Researcher: The target is a YokE-like PH domain-containing protein from a Clostridia bacterium.

Target sequence: MKQELEQKIQKILASNFETPSIFRTVLKKELAITEKEEILDIVNIQREYADAVKKTQIYSPAVLLIATTYGLIVVEEGQTALELDYGGYRIRHIMYSKIQCLEFDTCLLLGVFKLVLGTGNEPDLLIEFNTARNYYEFEALVDNVRRKMVENERALHA

Starting minibinder: SSDKEAEETLQLMKRQYLEGKRRRSYRHFNPNDPKQWEELRQRMKREGFTEKQIDDVIRRLREFVKANQ

Structure prediction before any mutation:
């Protein structure tokens, strides 16, 4: 488990042009991840192109999901910023205690990961992914997130 | 995208189809819906598979689904 996680992280740290530089910055803990947080698992959803051979039109930007001891960190590449080649990004911090519902569903190559967050103006997290690349990684991430949600809810009631 | 990767994708979808039936998955693949077959094709295209690889995988998956209805 630890060795597999370290290999996933090192693959991103050593990665080339196709992996946004912000993913490396976050994984080096230079941004977003505090010294108190431990990384428990990651999922790297690579950028998709409408034509994967020509790579001329972005179908969906890259996304990095990081499960830590406190919550899920979601690093998203900006599509407009990518088209303008300036490397824009967004980072969301989702505490496990703020997740009301976790949905994970697949239908052949379509995978859907959804987190229902608080009320009001907070948008839910919805990530569609291709199971050809990320099925088992997402399955493991779901297990980690679910376990942390349960642990946090029950930590002081045992 | 190599022929090995195309084979791995086919085997993954076969497992997912059988598991989805066994567990009564909410997202049920409907082999009678041509839109769902087209979506699979487009997802394979976005993964960089060639038309020949996609045609072969879809044909073999159709045969598998028919045999396991």
């Amino acid at each position: 488990m630890k060795q597999e996680l370290e290999q996933k992280i090192q693959k991103i740290l050593a990665s080339n042009f196709e992996t946004p530089s912000i993913f490396r910055t976050v994984l080096k803990k230079e941004l977003a991840i505090t010294e108190k947080e431990e990384i428990l698992d990651i999922v790297n959803i690579q950028r998709e192109y409408a034509d994967a051979v020509k790579k001329t039109q972005i179908y969906s930007p890259a996304v990095l999901l990081i499960a830590t001891t406190y919550g899920l960190i979601v690093v998203e590449e900006g599509q407009t910023a990518l088209e303008l080649d300036y490397g824009g990004y967004r980072i969301r911090h989702i505490m496990y205690s703020k997740i009301q519902c976790l949905e994970f569903d697949t239908c052949l190559l379509l995978g859907v990961f959804k987190l229902v967050l608080g009320t009001g103006n907070e948008p839910d997290l919805l990530i569609e992914f291709n199971t050809a690349r990320n099925y088992y990684e997402f399955e493991a991430l779901v297990d980690n997130v679910r376990r942390k949600m349960v642990e946090n809810e029950r930590a002081l009631h045992a | 995208s190599s022929d090995k990767e195309a084979e791995e994708t086919l085997q993954l979808m076969k497992r997912q189809y059988l598991e989805g039936k066994r567990r009564r998955s909410y997202r049920h693949f409907n082999p009678n819906d041509p839109k769902q077959w087209e979506e699979l094709r487009q997802r394979m295209k976005r993964e960089g598979f060639t038309e020949k690889q996609i045609d072969d995988v879809i044909r073999r998956l159709r045969e598998f689904v028919k045999a396991n209805q």

Every structure and binding effect here, however plausible, is computed rather than measured.

The first mutant is S1G, at the binder's N-terminus. The starting design has no reliable position on the target, so S1 has no known partner. Verdict?

Modeller: Neutral, by prediction. The binder's position stays uncertain, and trimming a terminal serine probably changes little.

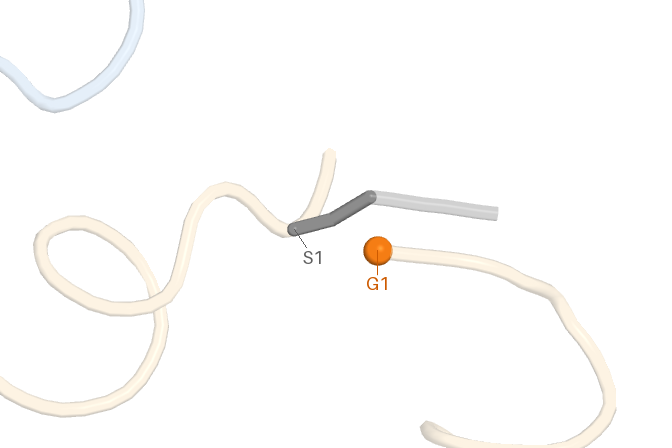
S1G, with the old side chain gray and the new one orange; target residues, blue in close-ups, are too distant to appear. Only one of the repeated predictions is pictured each time, with dashes for its possible hydrogen bonds; only those that persist from model to model count as bonds in the text.

Researcher: R43N/R46N replaces two helix 2 arginines whose partners are equally uncertain. Does it gain or lose affinity?

Modeller: It is predicted to lose affinity, and still finds no clear site. Asparagine is shorter, uncharged and less suited to helices, any of which might matter.

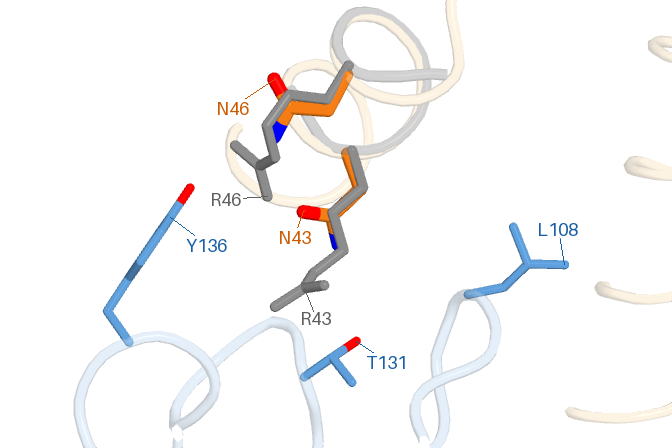
R43N/R46N, with the old binder laid onto the new pose, near target L108, T131 and Y136.

Researcher: E47, also in helix 2, has no assignable contact. True or false: E47D binds less tightly than the incumbent, our best design so far.

Modeller: False; predicted binding is roughly equal. Shortening the acid keeps its charge and leaves the placement unresolved.

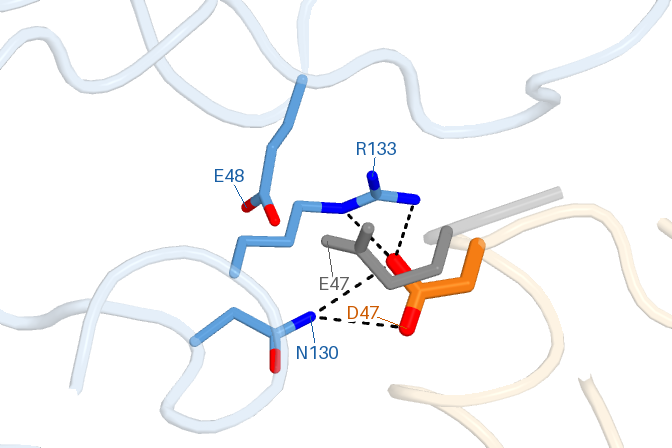
E47D with target E48, N130 and R133.

Researcher: Predict the effect of L40I/R46K/L61W, at unplaced positions in helices 2 and 3, on complex formation.

Modeller: It is predicted to be disfavoured. No dependable interface appears, so I cannot choose between the branched isoleucine, the lysine and the bulky tryptophan as the cause.

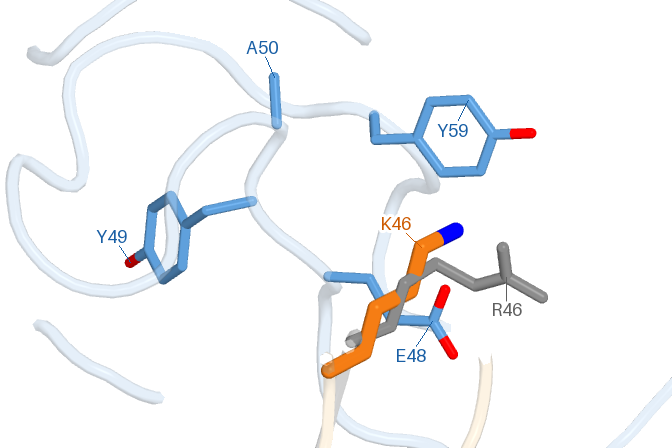
R46K with target E48, Y49, A50 and Y59.

Researcher: K45L/R46F makes two basic helix 2 residues hydrophobic. Neither has an established partner. Verdict?

Modeller: Detrimental in the prediction, with docking still uncertain. Hydrophobic side chains generally help only where a matching surface buries them, and these may find none.

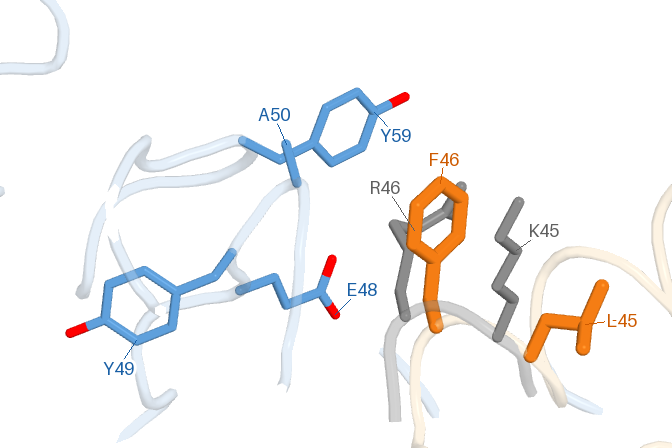
K45L/R46F with target E48, Y49, A50 and Y59.

Researcher: S25H/R27F alters the loop after helix 1, where contacts are also unknown. Is affinity gained or lost?

Modeller: Neither; predicted affinity is about unchanged. F27 rests against target L108, while H25 holds no lasting contact. That hydrophobic pairing is apparently not enough here.

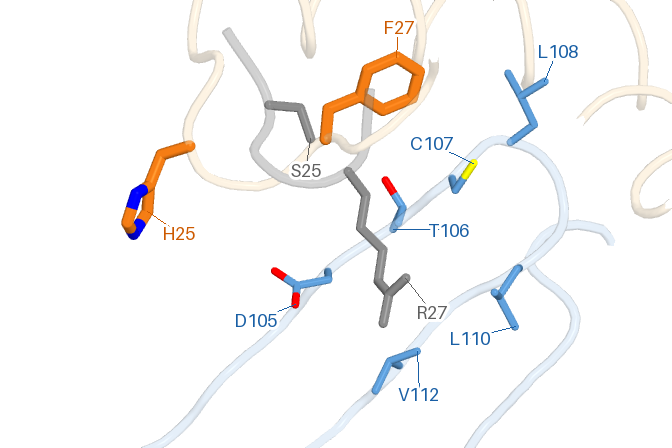
S25H/R27F with target D105, C107, L108 and V112.

Researcher: T9 sits in helix 1, with no known target neighbour. True or false: T9W binds less tightly than the incumbent.

Modeller: True, it is predicted to bind less tightly. Tryptophan may be too large here, though there is no trustworthy pose to show it.

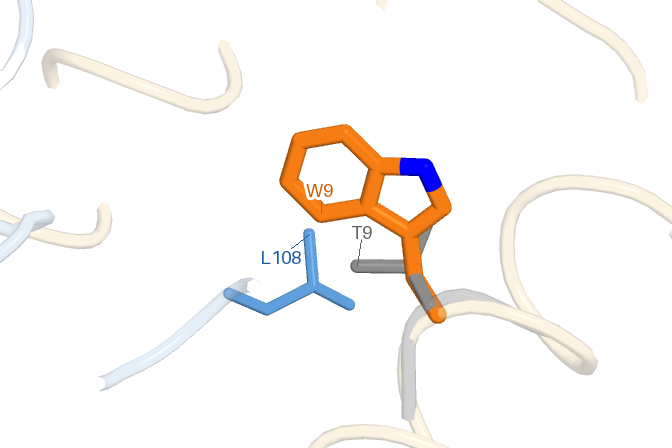
T9W, with the old binder laid onto the new pose, near target L108.

Researcher: M13W/R15Y/R46Y puts aromatics at unplaced positions in helices 1 and 2. What happens to complex formation?

Modeller: It is predicted to be disfavoured, and the binder remains unsettled. Every mutant lacking R46 so far has fared worse, but each carries other mutations too.

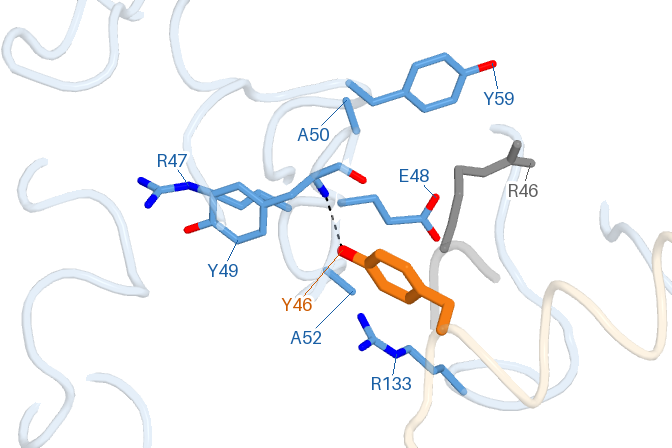
R46Y with target E48, Y49, Y59 and R133.

Researcher: Verdict on R43F/L61M, in helices 2 and 3, again without known contacts to lose?

Modeller: Predicted to be detrimental. No credible binding mode emerges to explain why.

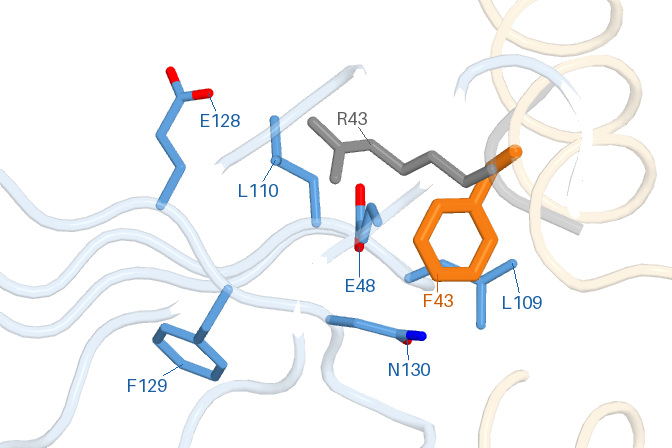
R43F with target L109, L110 and N130.

Researcher: Tell me whether R43M alone, replacing that same unplaced arginine, gains or loses affinity.

Modeller: Neither, by prediction. M43 lies against target L109, L110 and N130, and its backbone hydrogen-bonds to N130. Methionine may stand in for arginine's long, flexible stem.

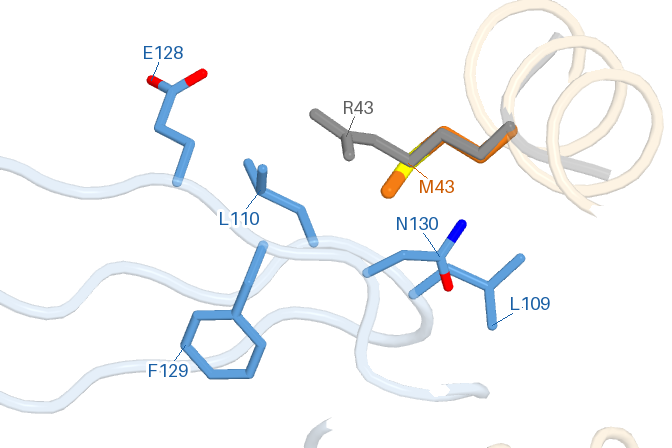
R43M with target L109, L110 and N130.

Researcher: L12F/Q16N changes residues a turn apart in helix 1, both without defined partners. True or false: it binds less tightly.

Modeller: True; predicted binding is weaker. One side chain grows and the other shrinks, but the placement is too doubtful to blame either.

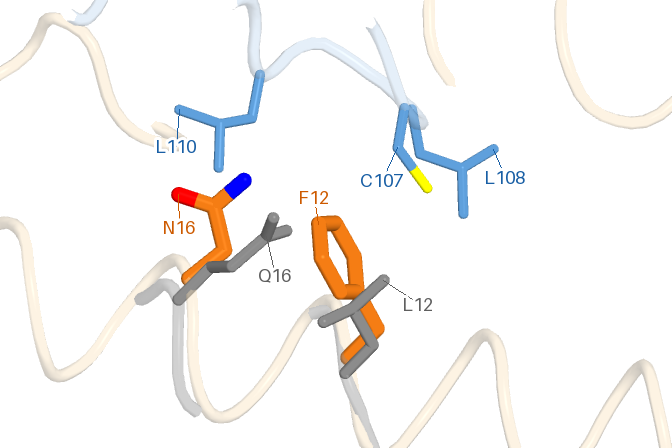
L12F/Q16N, with the old binder laid onto the new pose, near target C107, L108 and L110.

Researcher: Predict how M13N, at another unplaced helix 1 residue, affects complex formation.

Modeller: It is predicted to be disfavoured, with docking still unresolved. A small polar side chain may cost hydrophobic packing or helix stability.

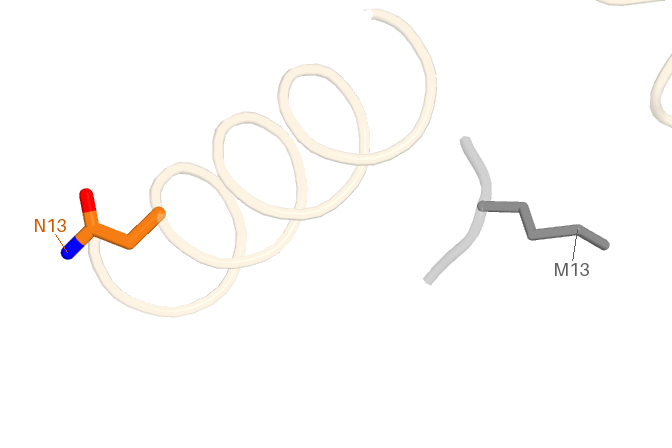
M13N, with the old binder laid onto the new pose and no target residue close enough to draw.

Researcher: Verdict on R15L? This helix 1 arginine has no identified partner either.

Modeller: Neutral in the prediction, and no firm pose appears. The charge seems dispensable at this stage, so the starting design remains the incumbent.

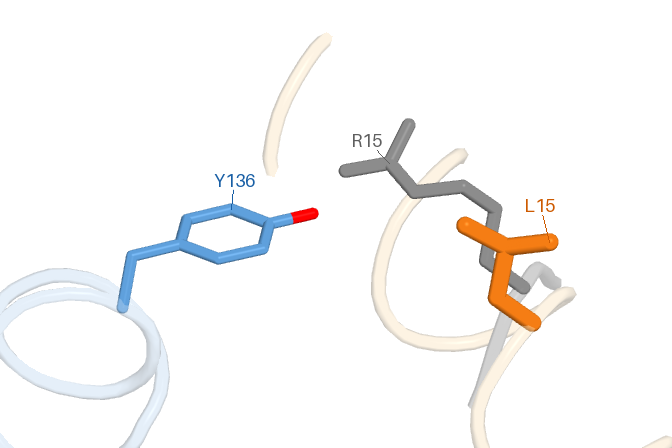
R15L with target Y136.

Researcher: E47Y/F49L changes the end of helix 2 and the following loop, neither yet located on the target. Gain or loss?

Modeller: A large predicted gain, making this the incumbent. The binder now has a defined position. Y47 lies against A132 and R133 in a target helix, and its backbone hydrogen-bonds to R133. L49 makes no persistent contact. The ring plausibly covers the alanine and the arginine's stem as neither glutamate nor aspartate could, though F49L may contribute by reshaping the binder.

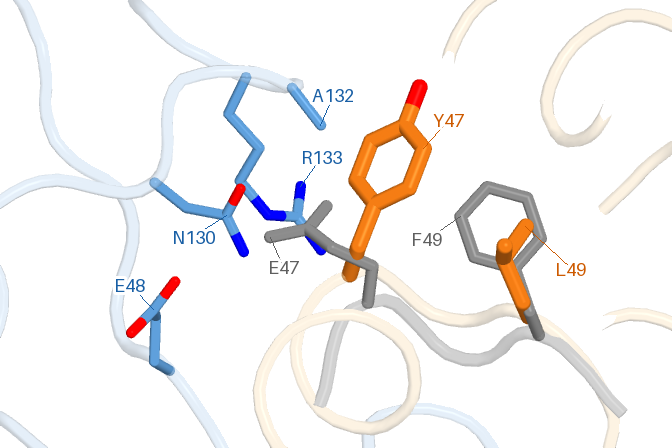
E47Y/F49L with target E48, N130, A132 and R133.

Researcher: In this incumbent, Q16 of helix 1 leans on target L108 and hydrogen-bonds to its backbone. True or false: Q16E binds less tightly.

Modeller: False; it is predicted to bind more tightly and is carried forward. E16 stays against L108 and hydrogen-bonds to the backbone of target L109 and to T131. A carboxylate is a strong acceptor, which probably suits this loop's backbone amides and the threonine. Elsewhere, binder L12 now meets target A132, and binder R43 hydrogen-bonds to the L108 backbone.

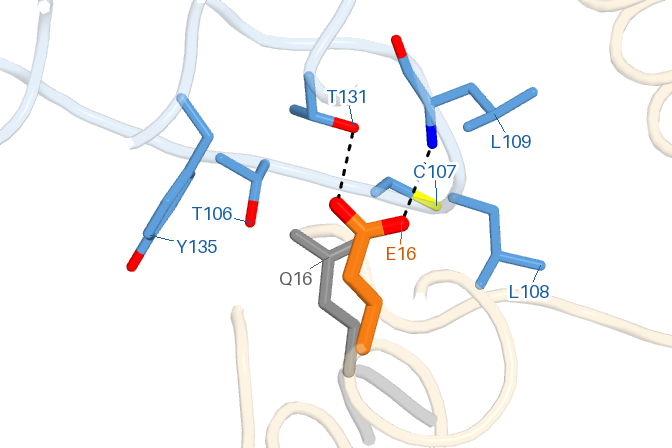
Q16E with target L108, L109 and T131.

Researcher: Besides that bond, R43 contacts target L109 and L110 and hydrogen-bonds through its own backbone to N130. Its helix 2 neighbour M44 only grazes L109. Predict the effect of R43K/M44L on complex formation.

Modeller: It is predicted to be strongly disfavoured. K43 keeps the L108 bond and the L109 contact but loses L110 and N130, while L44 sits more fully against L109. Positive charge survives, so arginine's reach and shape may be what counts, although branched L44 could instead be shifting the helix.

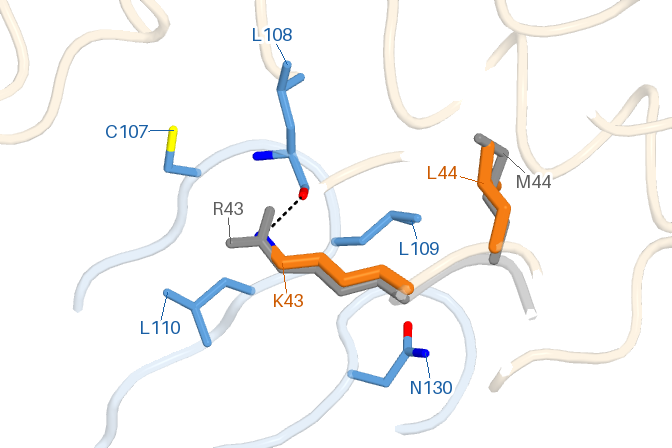
R43K/M44L with target C107, L108, L109, L110 and N130.

Researcher: Next is Y26R/Q36D/L61F. Loop residue Y26 brushes target D105, Q36 in helix 2 has no stable contact, and L61 in helix 3 just reaches target L108. Verdict?

Modeller: Beneficial by prediction, and all three mutations are kept. F61 settles against L108, R26 only skims target E103 and D105, and D36 stays unengaged. Binder S25 gains a hydrogen bond to D105, R27 meets target V112, and R43 bonds to the target's C107 backbone, while R46 loses its salt bridge with target E48. Fuller burial of L108 and a positive charge near the acidic strand could both help, but no mutant separates them.

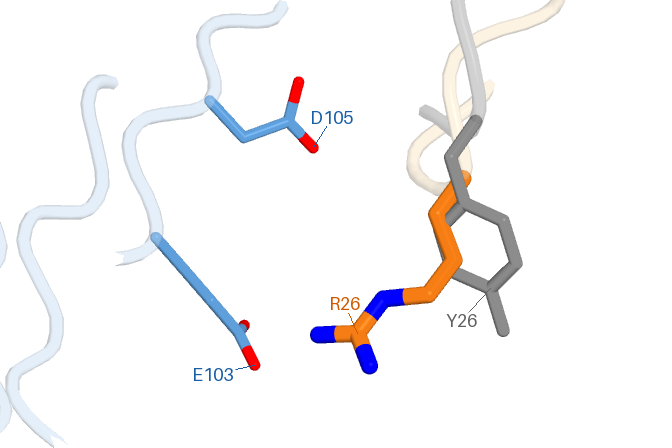
Y26R with target E103 and D105.

Researcher: M13, in helix 1, now rests on target L109. Does M13I gain or lose affinity?

Modeller: It gains predicted affinity and becomes the incumbent. I13 touches both L108 and L109, and binder R46 regains its salt bridge with target E48. A compact, branched hydrophobe probably fits these leucines well. That agrees with the poorer showing of asparagine, and of tryptophan among other mutations, though both came before the binder had settled.

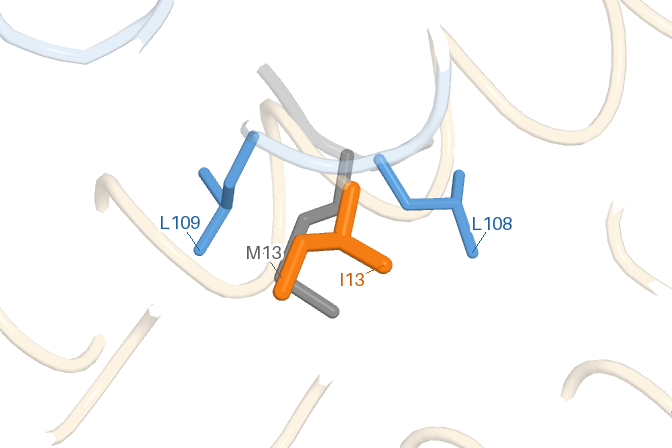
M13I with target L108 and L109.

Researcher: Loop residue S25 hydrogen-bonds to target D105. True or false: S25T binds less tightly than the incumbent.

Modeller: False; predicted binding is roughly equal, so serine stays. T25 only brushes target D105 and T106, without the hydrogen bond, and binder E16 loses a bond it had by now formed to the L108 backbone. The contacts do not explain why these losses cost so little.

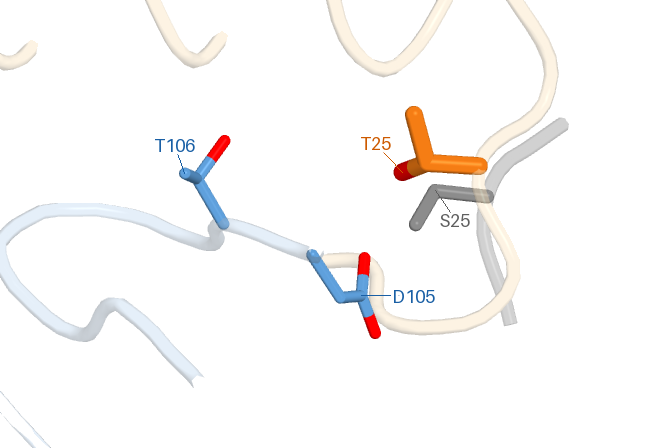
S25T with target D105 and T106.

Researcher: Which design is best overall?

Modeller: The one carrying M13I/Q16E/Y26R/Q36D/E47Y/F49L/L61F. It has a confidently modelled interface and is predicted to bind far better than the start.

Its sequence: SSDKEAEETLQLIKREYLEGKRRRSRRHFNPNDPKDWEELRQRMKRYGLTEKQIDDVIRRFREFVKANQ

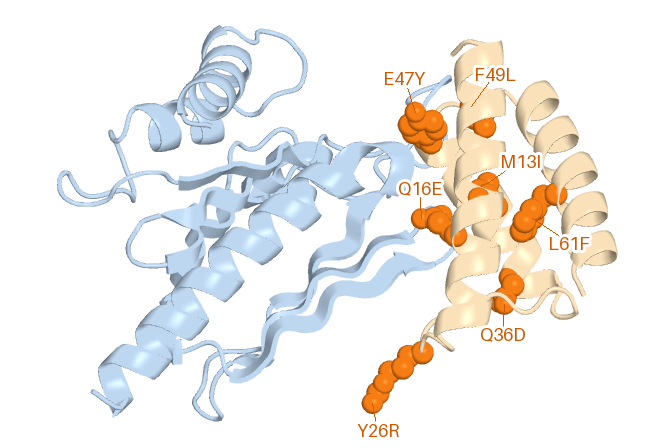
The final complex, with the target pale blue, the binder pale orange and side chains that differ from the start as orange spheres.

Researcher: What does this target want from a binder?

Modeller: The predictions favour a hydrophobic cradle around target L108 and L109, formed by binder T9, L12, I13, F29, L40, M44 and F61. Isoleucine is the preferred choice at 13. They also favour polar partners for that loop's backbone: glutamate at 16, which reaches target T131 too, and arginine at 43.

Beside this, the favoured design lays tyrosine 47 across target A132 and R133. At the edges, binder R27 forms a salt bridge with target D105 and R46 with E48, while K45 pairs backbone to backbone with A52. The S25 hydrogen bond looks optional.

The predictions argue against asparagine at 13, tryptophan at 9 and the R43K/M44L pair. Replacing R46 or scattering large hydrophobes also looks unpromising, although that evidence comes mostly from combined mutations in a binder with no settled position.